An antibody Fv against a dirigent protein from Poales

The starting design was an antibody Fv with both chains resting on a dirigent protein from Poales. The effects described here were not measured; they come from scoring the binding interface in structures predicted by computer. Residues are numbered sequentially along each chain, not by an antibody convention.

Target sequence: MTNPPYSKFGALRNPPQEKELFFHLYLHHAHSGADQNQFEILASKRPNILGTTLVNDWLIYDKRGQGAKVVARAQGLHIQSGMKAKNWRSSFSIVFEDANARFKGSSLEVMGPHIRFGQWAIVGGTGEFTLARGIIHKTEVERLRDKNIIELKIHAFYTPMRAEAVSAGQWTLGP

Starting design: VH: EVQLVESGGGLVQPGGSLRLSCAASEFTFSYRYMSWVRQAPGKGLEWVSVIDLGGKTYYADSVKGRFTISRDSSKNTLYLQMNSLRAEDTAVYYCARNPNVFTLEYWGQGTLVTVSS VL: DIQMTQPPSPLFASVGDRVTITCRASQSIYERWAWYQQKPGKAPKLLIYKGYDFESGVPSRFSGSGSETEFTLTISSLQPDDFATYYCQQGLDYPITFGQGTKVEIK

Predicted complex (target, then binder):
Amino acid sequence: MTNPPYSKFGALRNPPQEKELFFHLYLHHAHSGADQNQFEILASKRPNILGTTLVNDWLIYDKRGQGAKVVARAQGLHIQSGMKAKNWRSSFSIVFEDANARFKGSSLEVMGPHIRFGQWAIVGGTGEFTLARGIIHKTEVERLRDKNIIELKIHAFYTPMRAEAVSAGQWTLGP
Amino acid sequence: EVQLVESGGGLVQPGGSLRLSCAASEFTFSYRYMSWVRQAPGKGLEWVSVIDLGGKTYYADSVKGRFTISRDSSKNTLYLQMNSLRAEDTAVYYCARNPNVFTLEYWGQGTLVTVSS
Amino acid sequence: DIQMTQPPSPLFASVGDRVTITCRASQSIYERWAWYQQKPGKAPKLLIYKGYDFESGVPSRFSGSGSETEFTLTISSLQPDDFATYYCQQGLDYPITFGQGTKVEIK
């Protein structure tokens, strides 16, 4: 039995070594004000506001205070999913924008409960961060009128896929 | 800082029309609701109208069919067209920006509409 | 329509007093409340509200609490700047409705 023409299968040859990363970053959860970066798109009338949904484009900075620069964005959604205790279930990509980083344009794919505390799971990645898995520790470090600043301590493992690992008869990267 | 400035208020006879404007500075219309709230002299707050992101509009029963909320995103301007005005429409009219569906975060300073003969 | 009821005005108090204003909704609004402060000749100002996925920073003397049908604004130690009219608001459904206001006046 041959594979369909749109496919190729084979054993993994010379898999890349797993790499480890640590990031120490600051997420601006700007819930209101001039710099608001999350927006309610469904306002539930159910008890405990179950099903209320927000879209987020949270800015992520390299440090606190003067001279901080945006290095990534957390783009996705979060939904109130708890019938009793609130659980702001989050799902989003951290897309890196730091022009000076080799991983610009790469993403970490994130899921987990809550926003301002606890942990988020890293469940994947793109670009350099292919096959990422790991954890993000969240701590609210500042509470302003219009935003919360959340410290992110990110620890992950990943295995970048080689783009040029194509031999005769295998897939090639399109133009 | 977000600033909202209302204009277009004044004296008008019953049955007349008036268009209020609310100009915004240092803000975009993206992903925001905008509202009109009024306050008759010596009275409390009364919500009048809201327009959502997609342009869907909602009105208090007391103004339905007579008032039309609209916006021009290219000019960062909110409008309230008031037709068939009545004495009970006399109030200071505030525009406000909603950070979510119902909460009124930033308010303008208001414009007075007086409906009398 | 959801009706919001506040205590009659005025409420007399002195600087340093603990002031409590209770608002009652005609049906459950869960935790979807907001409080506004208005001084004479000025626009209302959002004072405090129950956030969804966040906590808003406000002067520590102001606190809001309650759920379902009863909601309370508390000023733990009244300051001269706090003499004003306070409005509660439900944030559940259209039409958006406010309490009739409670004026806090100097005793």

The heavy chain lay along the target's S32 to A43 stretch, with CDR-H1 against F39 and CDR-H3 hydrogen bonded to G33, Q36 and E40. Light-chain CDR-L1 and CDR-L3 met the target's S44 to I49 loop, while CDR-L2 and the neighboring framework reached from its H31 and W88 to R145. This design was the first lead.

The first mutant, light-chain R32N in CDR-L1, scored below the starting design. The arginine had hydrogen bonded to the target's T52 and S44 backbone and leaned against I49. Asparagine is shorter and uncharged, so it may have lacked the reach, but the mutant could not be placed reliably on the target.

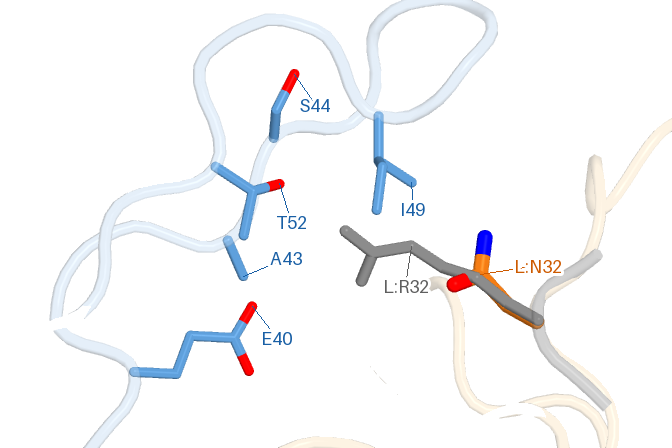
Light-chain R32N, laid onto the earlier design's pose near target S44, I49 and T52, with the old side chain gray, the new one orange and target residues blue. Here and below, any dashes link polar atoms that lie close in one sampled model; the text counts only contacts that most of the models share.

Heavy-chain Y31M together with light-chain Y30E was far inferior by the score. The heavy-chain tyrosine, in CDR-H1, had rested on target F39, and the light-chain tyrosine, in CDR-L1, on target R46 and P47. With both rings gone, no dependable pose emerged, and the pairing left open which mutation mattered.

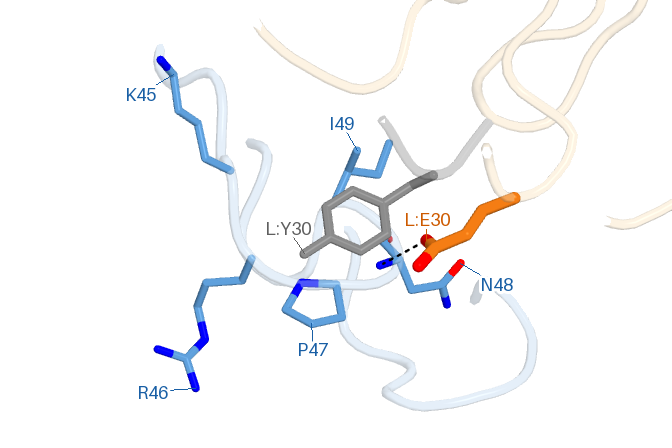
Light-chain Y30E beside target R46, P47 and N48.

With heavy-chain Y31F, computed binding was essentially unchanged. Phenylalanine lay against target F39 just as tyrosine had, suggesting that the hydroxyl added little to this nonpolar contact.

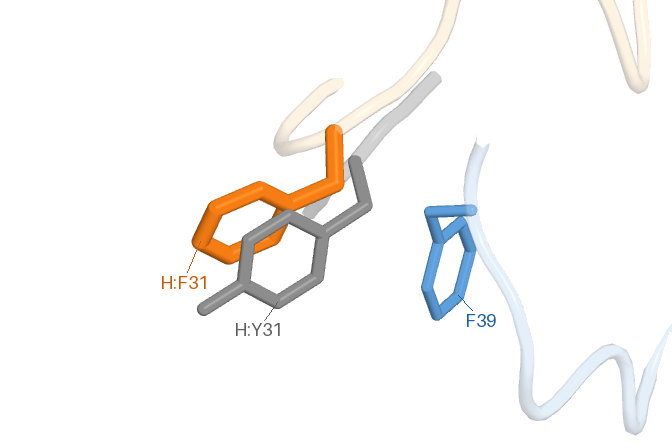
Heavy-chain Y31F and target F39.

Light-chain L92Y, in CDR-L3, scored above the current lead and replaced it. Leucine had only grazed target K45, whereas tyrosine lay against K45 and I49 and hydrogen bonded to the K45 backbone. A longer side chain with a polar tip plausibly suited a loop offering both hydrocarbon surface and exposed backbone. Elsewhere, light-chain Y49 and Y52 gained hydrogen bonds to target H31 and E40, respectively, and light-chain Y30 traded target R46 for N48.

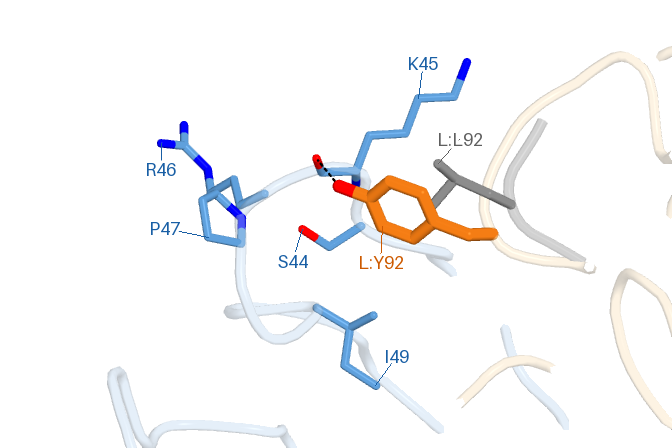
Light-chain L92Y alongside target K45, R46 and I49.

The combination of heavy-chain Y31L and light-chain Y52W scored about level with the current lead. Leucine kept the contact with target F39, so a ring did not seem essential there. In CDR-L2, tryptophan gave up the tyrosine's hydrogen bond and packing with target E40, stayed against W88 and spread onto Q38, L54, H78 and H114. The broader contact brought no net gain in this pair, and neither mutation was kept.

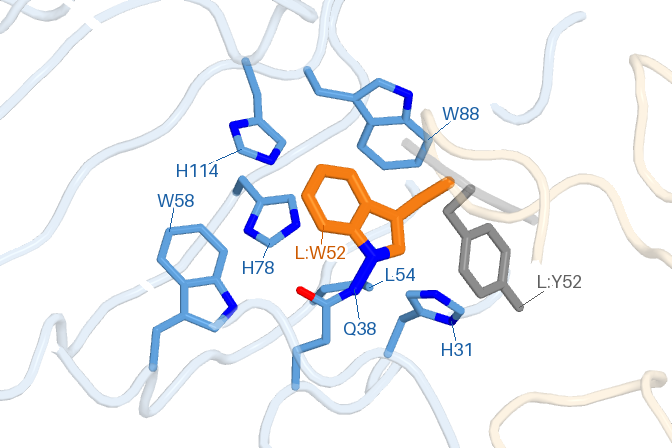
Light-chain Y52W among target Q38, L54, H78, W88 and H114.

Computed binding fell sharply with heavy-chain N100R and light-chain Y52P. The asparagine, in CDR-H3, had merely brushed target E40, while the tyrosine had engaged both E40 and W88. No trustworthy pose was found for the mutant. Proline could have distorted CDR-L2, or arginine could have crowded the interface despite the nearby negative charge, but the two effects could not be separated.

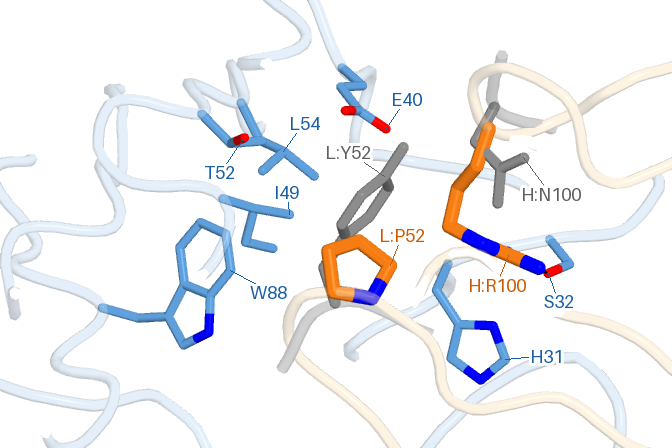
Light-chain Y52P and heavy-chain N100R near target E40, L54 and W88.

Light-chain Y49P, in the framework just before CDR-L2, was inferior by the score. Tyrosine had hydrogen bonded to target H31 and S32, and proline kept no consistent contact. The backbone hydrogen bond between light-chain G57 and target L144 also disappeared. Proline has no hydroxyl and restricts the backbone, and either property might explain the decline.

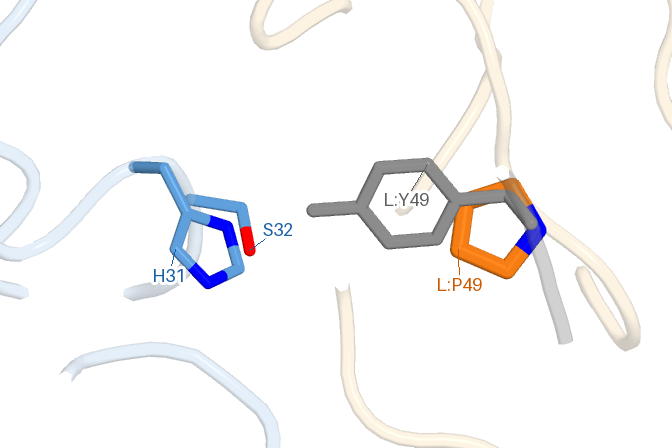
Light-chain Y49P next to target H31 and S32.

Light-chain Y30E, this time alone, scored far below the current lead. Glutamate formed a hydrogen bond to the backbone of target N48 but gave up the tyrosine's packing against P47 and N48. Salt bridges from light-chain E31 to target K86 and from light-chain R32 to target E40 were lost too. Although the target carried positive charges nearby, a ring against its proline appeared more useful than an acid, perhaps because it also steadied the rest of CDR-L1.

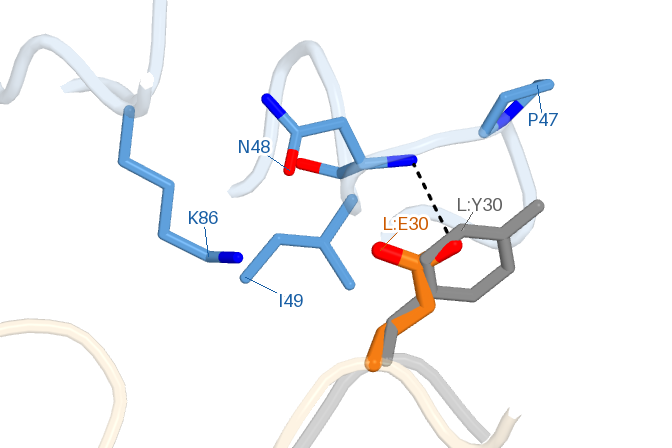
Light-chain Y30E with target P47, N48 and K86.

Computed binding went up with heavy-chain L53F and V101S, and this mutant became the current lead. In CDR-H2, leucine had been at the fringe of target F39, E40 and I41, and the larger phenylalanine settled against I41. In CDR-H3, serine retained the valine's backbone hydrogen bond to target E40 and added one from its hydroxyl. Each made chemical sense, a ring beside a nonpolar residue and a donor beside an acid, but neither was tested alone. The gain came despite a lost salt bridge between light-chain E55 and target R143.

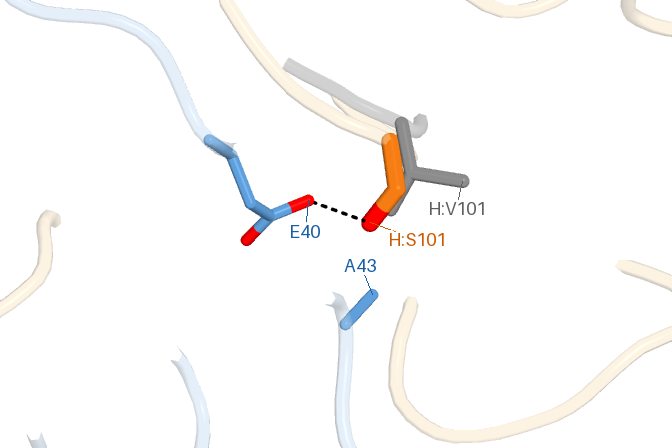
Heavy-chain V101S near target E40 and A43.

Heavy-chain P99Y, in CDR-H3, made no real difference to the score. Tyrosine preserved the contact with target S32 but not the proline's backbone hydrogen bond to Q36. Gains and losses elsewhere may have cancelled, and the proline stayed in the lead.

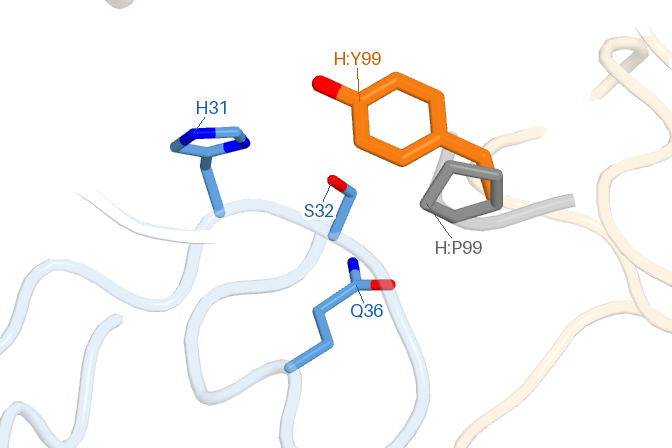
Heavy-chain P99Y beside target S32 and Q36.

With light-chain Y30L, computed binding dropped steeply. Tyrosine had covered target P47 and N48 while its backbone hydrogen bonded to K86; leucine kept none of this and only skimmed K45, R46 and I49. Light-chain R32 also lost contact with target I49. Since a nonpolar replacement fared badly, as the acid had, the position probably needed the size and flat shape of the tyrosine.

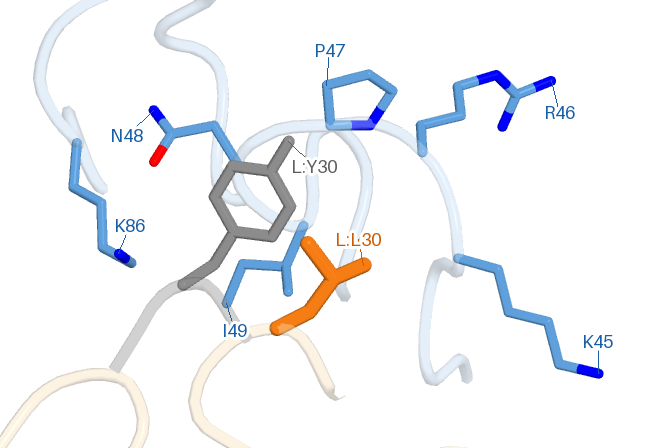
Light-chain Y30L among target K45, R46, P47, N48, I49 and K86.

The light-chain D53E mutant, in CDR-L2, scored about the same as the current lead. Like aspartate, glutamate touched target W88 and hydrogen bonded through its backbone to R116, and its extra length brought it against I115. The site apparently accepted either acid, and aspartate was retained.

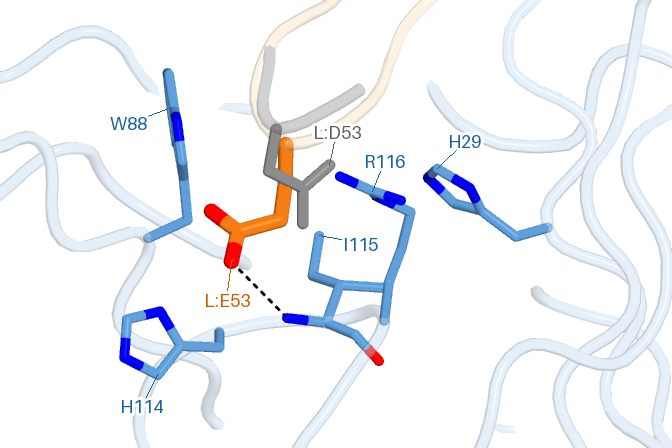
Light-chain D53E near target W88, I115 and R116.

Light-chain D93W, in CDR-L3, was superior by the score and took over as the current lead. Aspartate had formed a salt bridge with target K45 in the starting design, but by this stage it hardly reached that residue. Tryptophan lay across A43, S44 and K45, so a broad ring probably made better use of this loop than a loosely engaged charge. Heavy-chain F53 also gained contact with target F39, and heavy-chain Y106 a hydrogen bond to the target's A34 backbone.

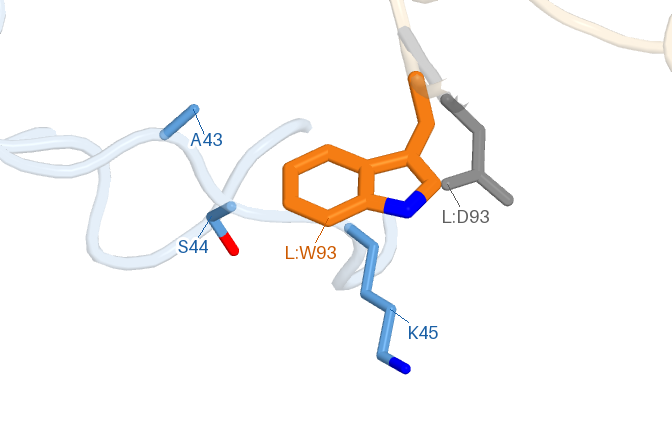
Light-chain D93W against target A43, S44 and K45.

Light-chain Y92L, which restored the original residue, scored below the current lead. Tyrosine had been hydrogen bonding to the backbone of target K45 and R46 and resting against both residues and I49. Leucine made only glancing contact with the loop. The reversal supported the earlier inference and suggested that the neighboring tryptophan could not stand in for the tyrosine.

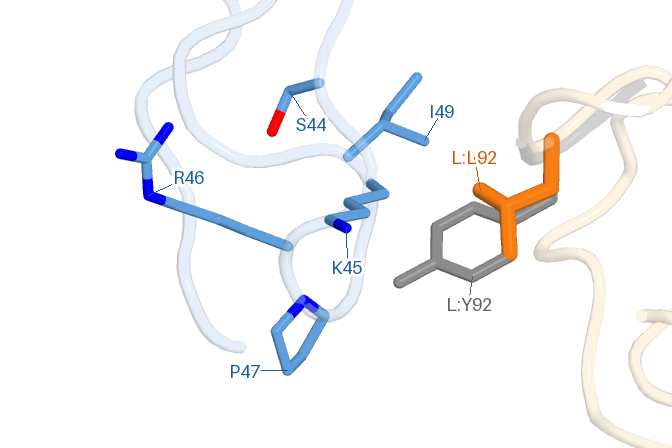
Light-chain Y92L with target K45, R46 and I49.

Heavy-chain N100F combined with light-chain Y52L left computed binding about where it was, and neither was carried forward. Phenylalanine lay against target E40, as the asparagine by then did. Leucine lost the tyrosine's contacts with E40 but stayed against L54 and W88 and formed a backbone hydrogen bond to W88. Light-chain position 52 thus seemed to tolerate different bulky hydrophobic side chains, though each had been tried alongside another mutation.

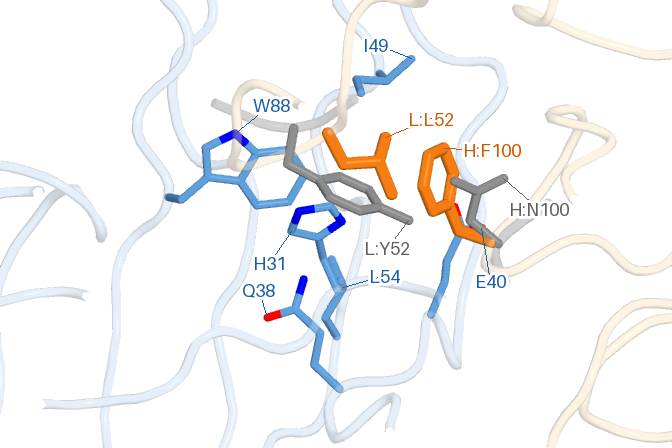
Light-chain Y52L and heavy-chain N100F near target E40, L54 and W88.

The mutant carrying heavy-chain S101L and light-chain Y30E was greatly inferior by the score. Leucine kept the backbone hydrogen bond to target E40 but could not make the serine's side-chain bond. Glutamate again exchanged packing against target P47 and N48 for a hydrogen bond to the N48 backbone, and the backbone link to K86 went as well. Light-chain Y30E alone had caused a large drop earlier, so it may have accounted for this one, leaving the cost of the leucine unknown.

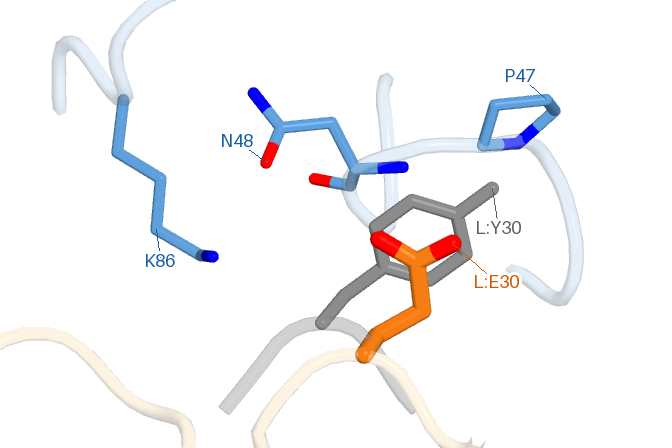
Light-chain Y30E beside target P47, N48 and K86.

The best design overall carried heavy-chain L53F and V101S with light-chain L92Y and D93W. It scored far above the starting design, and its interface was predicted with confidence.

Final design: VH: EVQLVESGGGLVQPGGSLRLSCAASEFTFSYRYMSWVRQAPGKGLEWVSVIDFGGKTYYADSVKGRFTISRDSSKNTLYLQMNSLRAEDTAVYYCARNPNSFTLEYWGQGTLVTVSS VL: DIQMTQPPSPLFASVGDRVTITCRASQSIYERWAWYQQKPGKAPKLLIYKGYDFESGVPSRFSGSGSETEFTLTISSLQPDDFATYYCQQGYWYPITFGQGTKVEIK

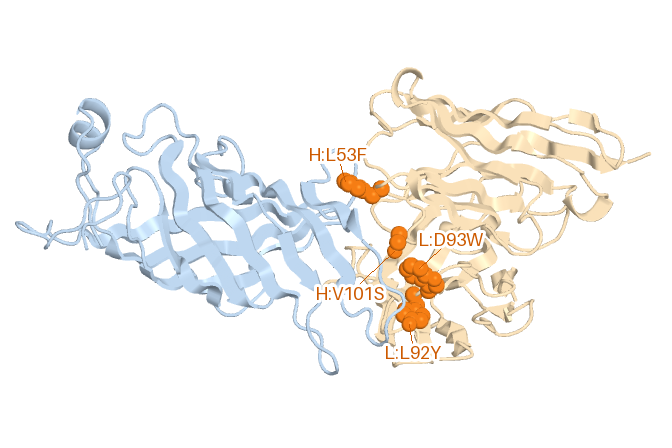
The whole final complex, with the target pale blue, the binder pale orange and side chains that differ from the start as orange spheres.

Taken together, the predictions favored aromatic side chains around the target's A43 to I49 loop: tyrosine at light-chain 30 against P47 and N48, tyrosine at light-chain 92 bonding to the loop backbone, and tryptophan at light-chain 93 over A43 to K45. They also favored keeping light-chain R32, which ended in a salt bridge with target E40, and light-chain Y49 against target H31. On the heavy chain they favored, as a pair, phenylalanine at 53 against target F39 and I41 and serine at 101 bonding to target E40.

The predictions were more permissive at heavy-chain 31 and light-chain 52, where aromatic residues or leucine served, and at light-chain 53, where either acid did. They disfavored glutamate or leucine at light-chain 30, leucine at 92, asparagine at 32 and proline at 49, as well as light-chain proline 52 combined with heavy-chain arginine 100. Around the target's lysine- and arginine-bearing loop, computed binding was higher with well-placed rings than with the acids that its charge might suggest.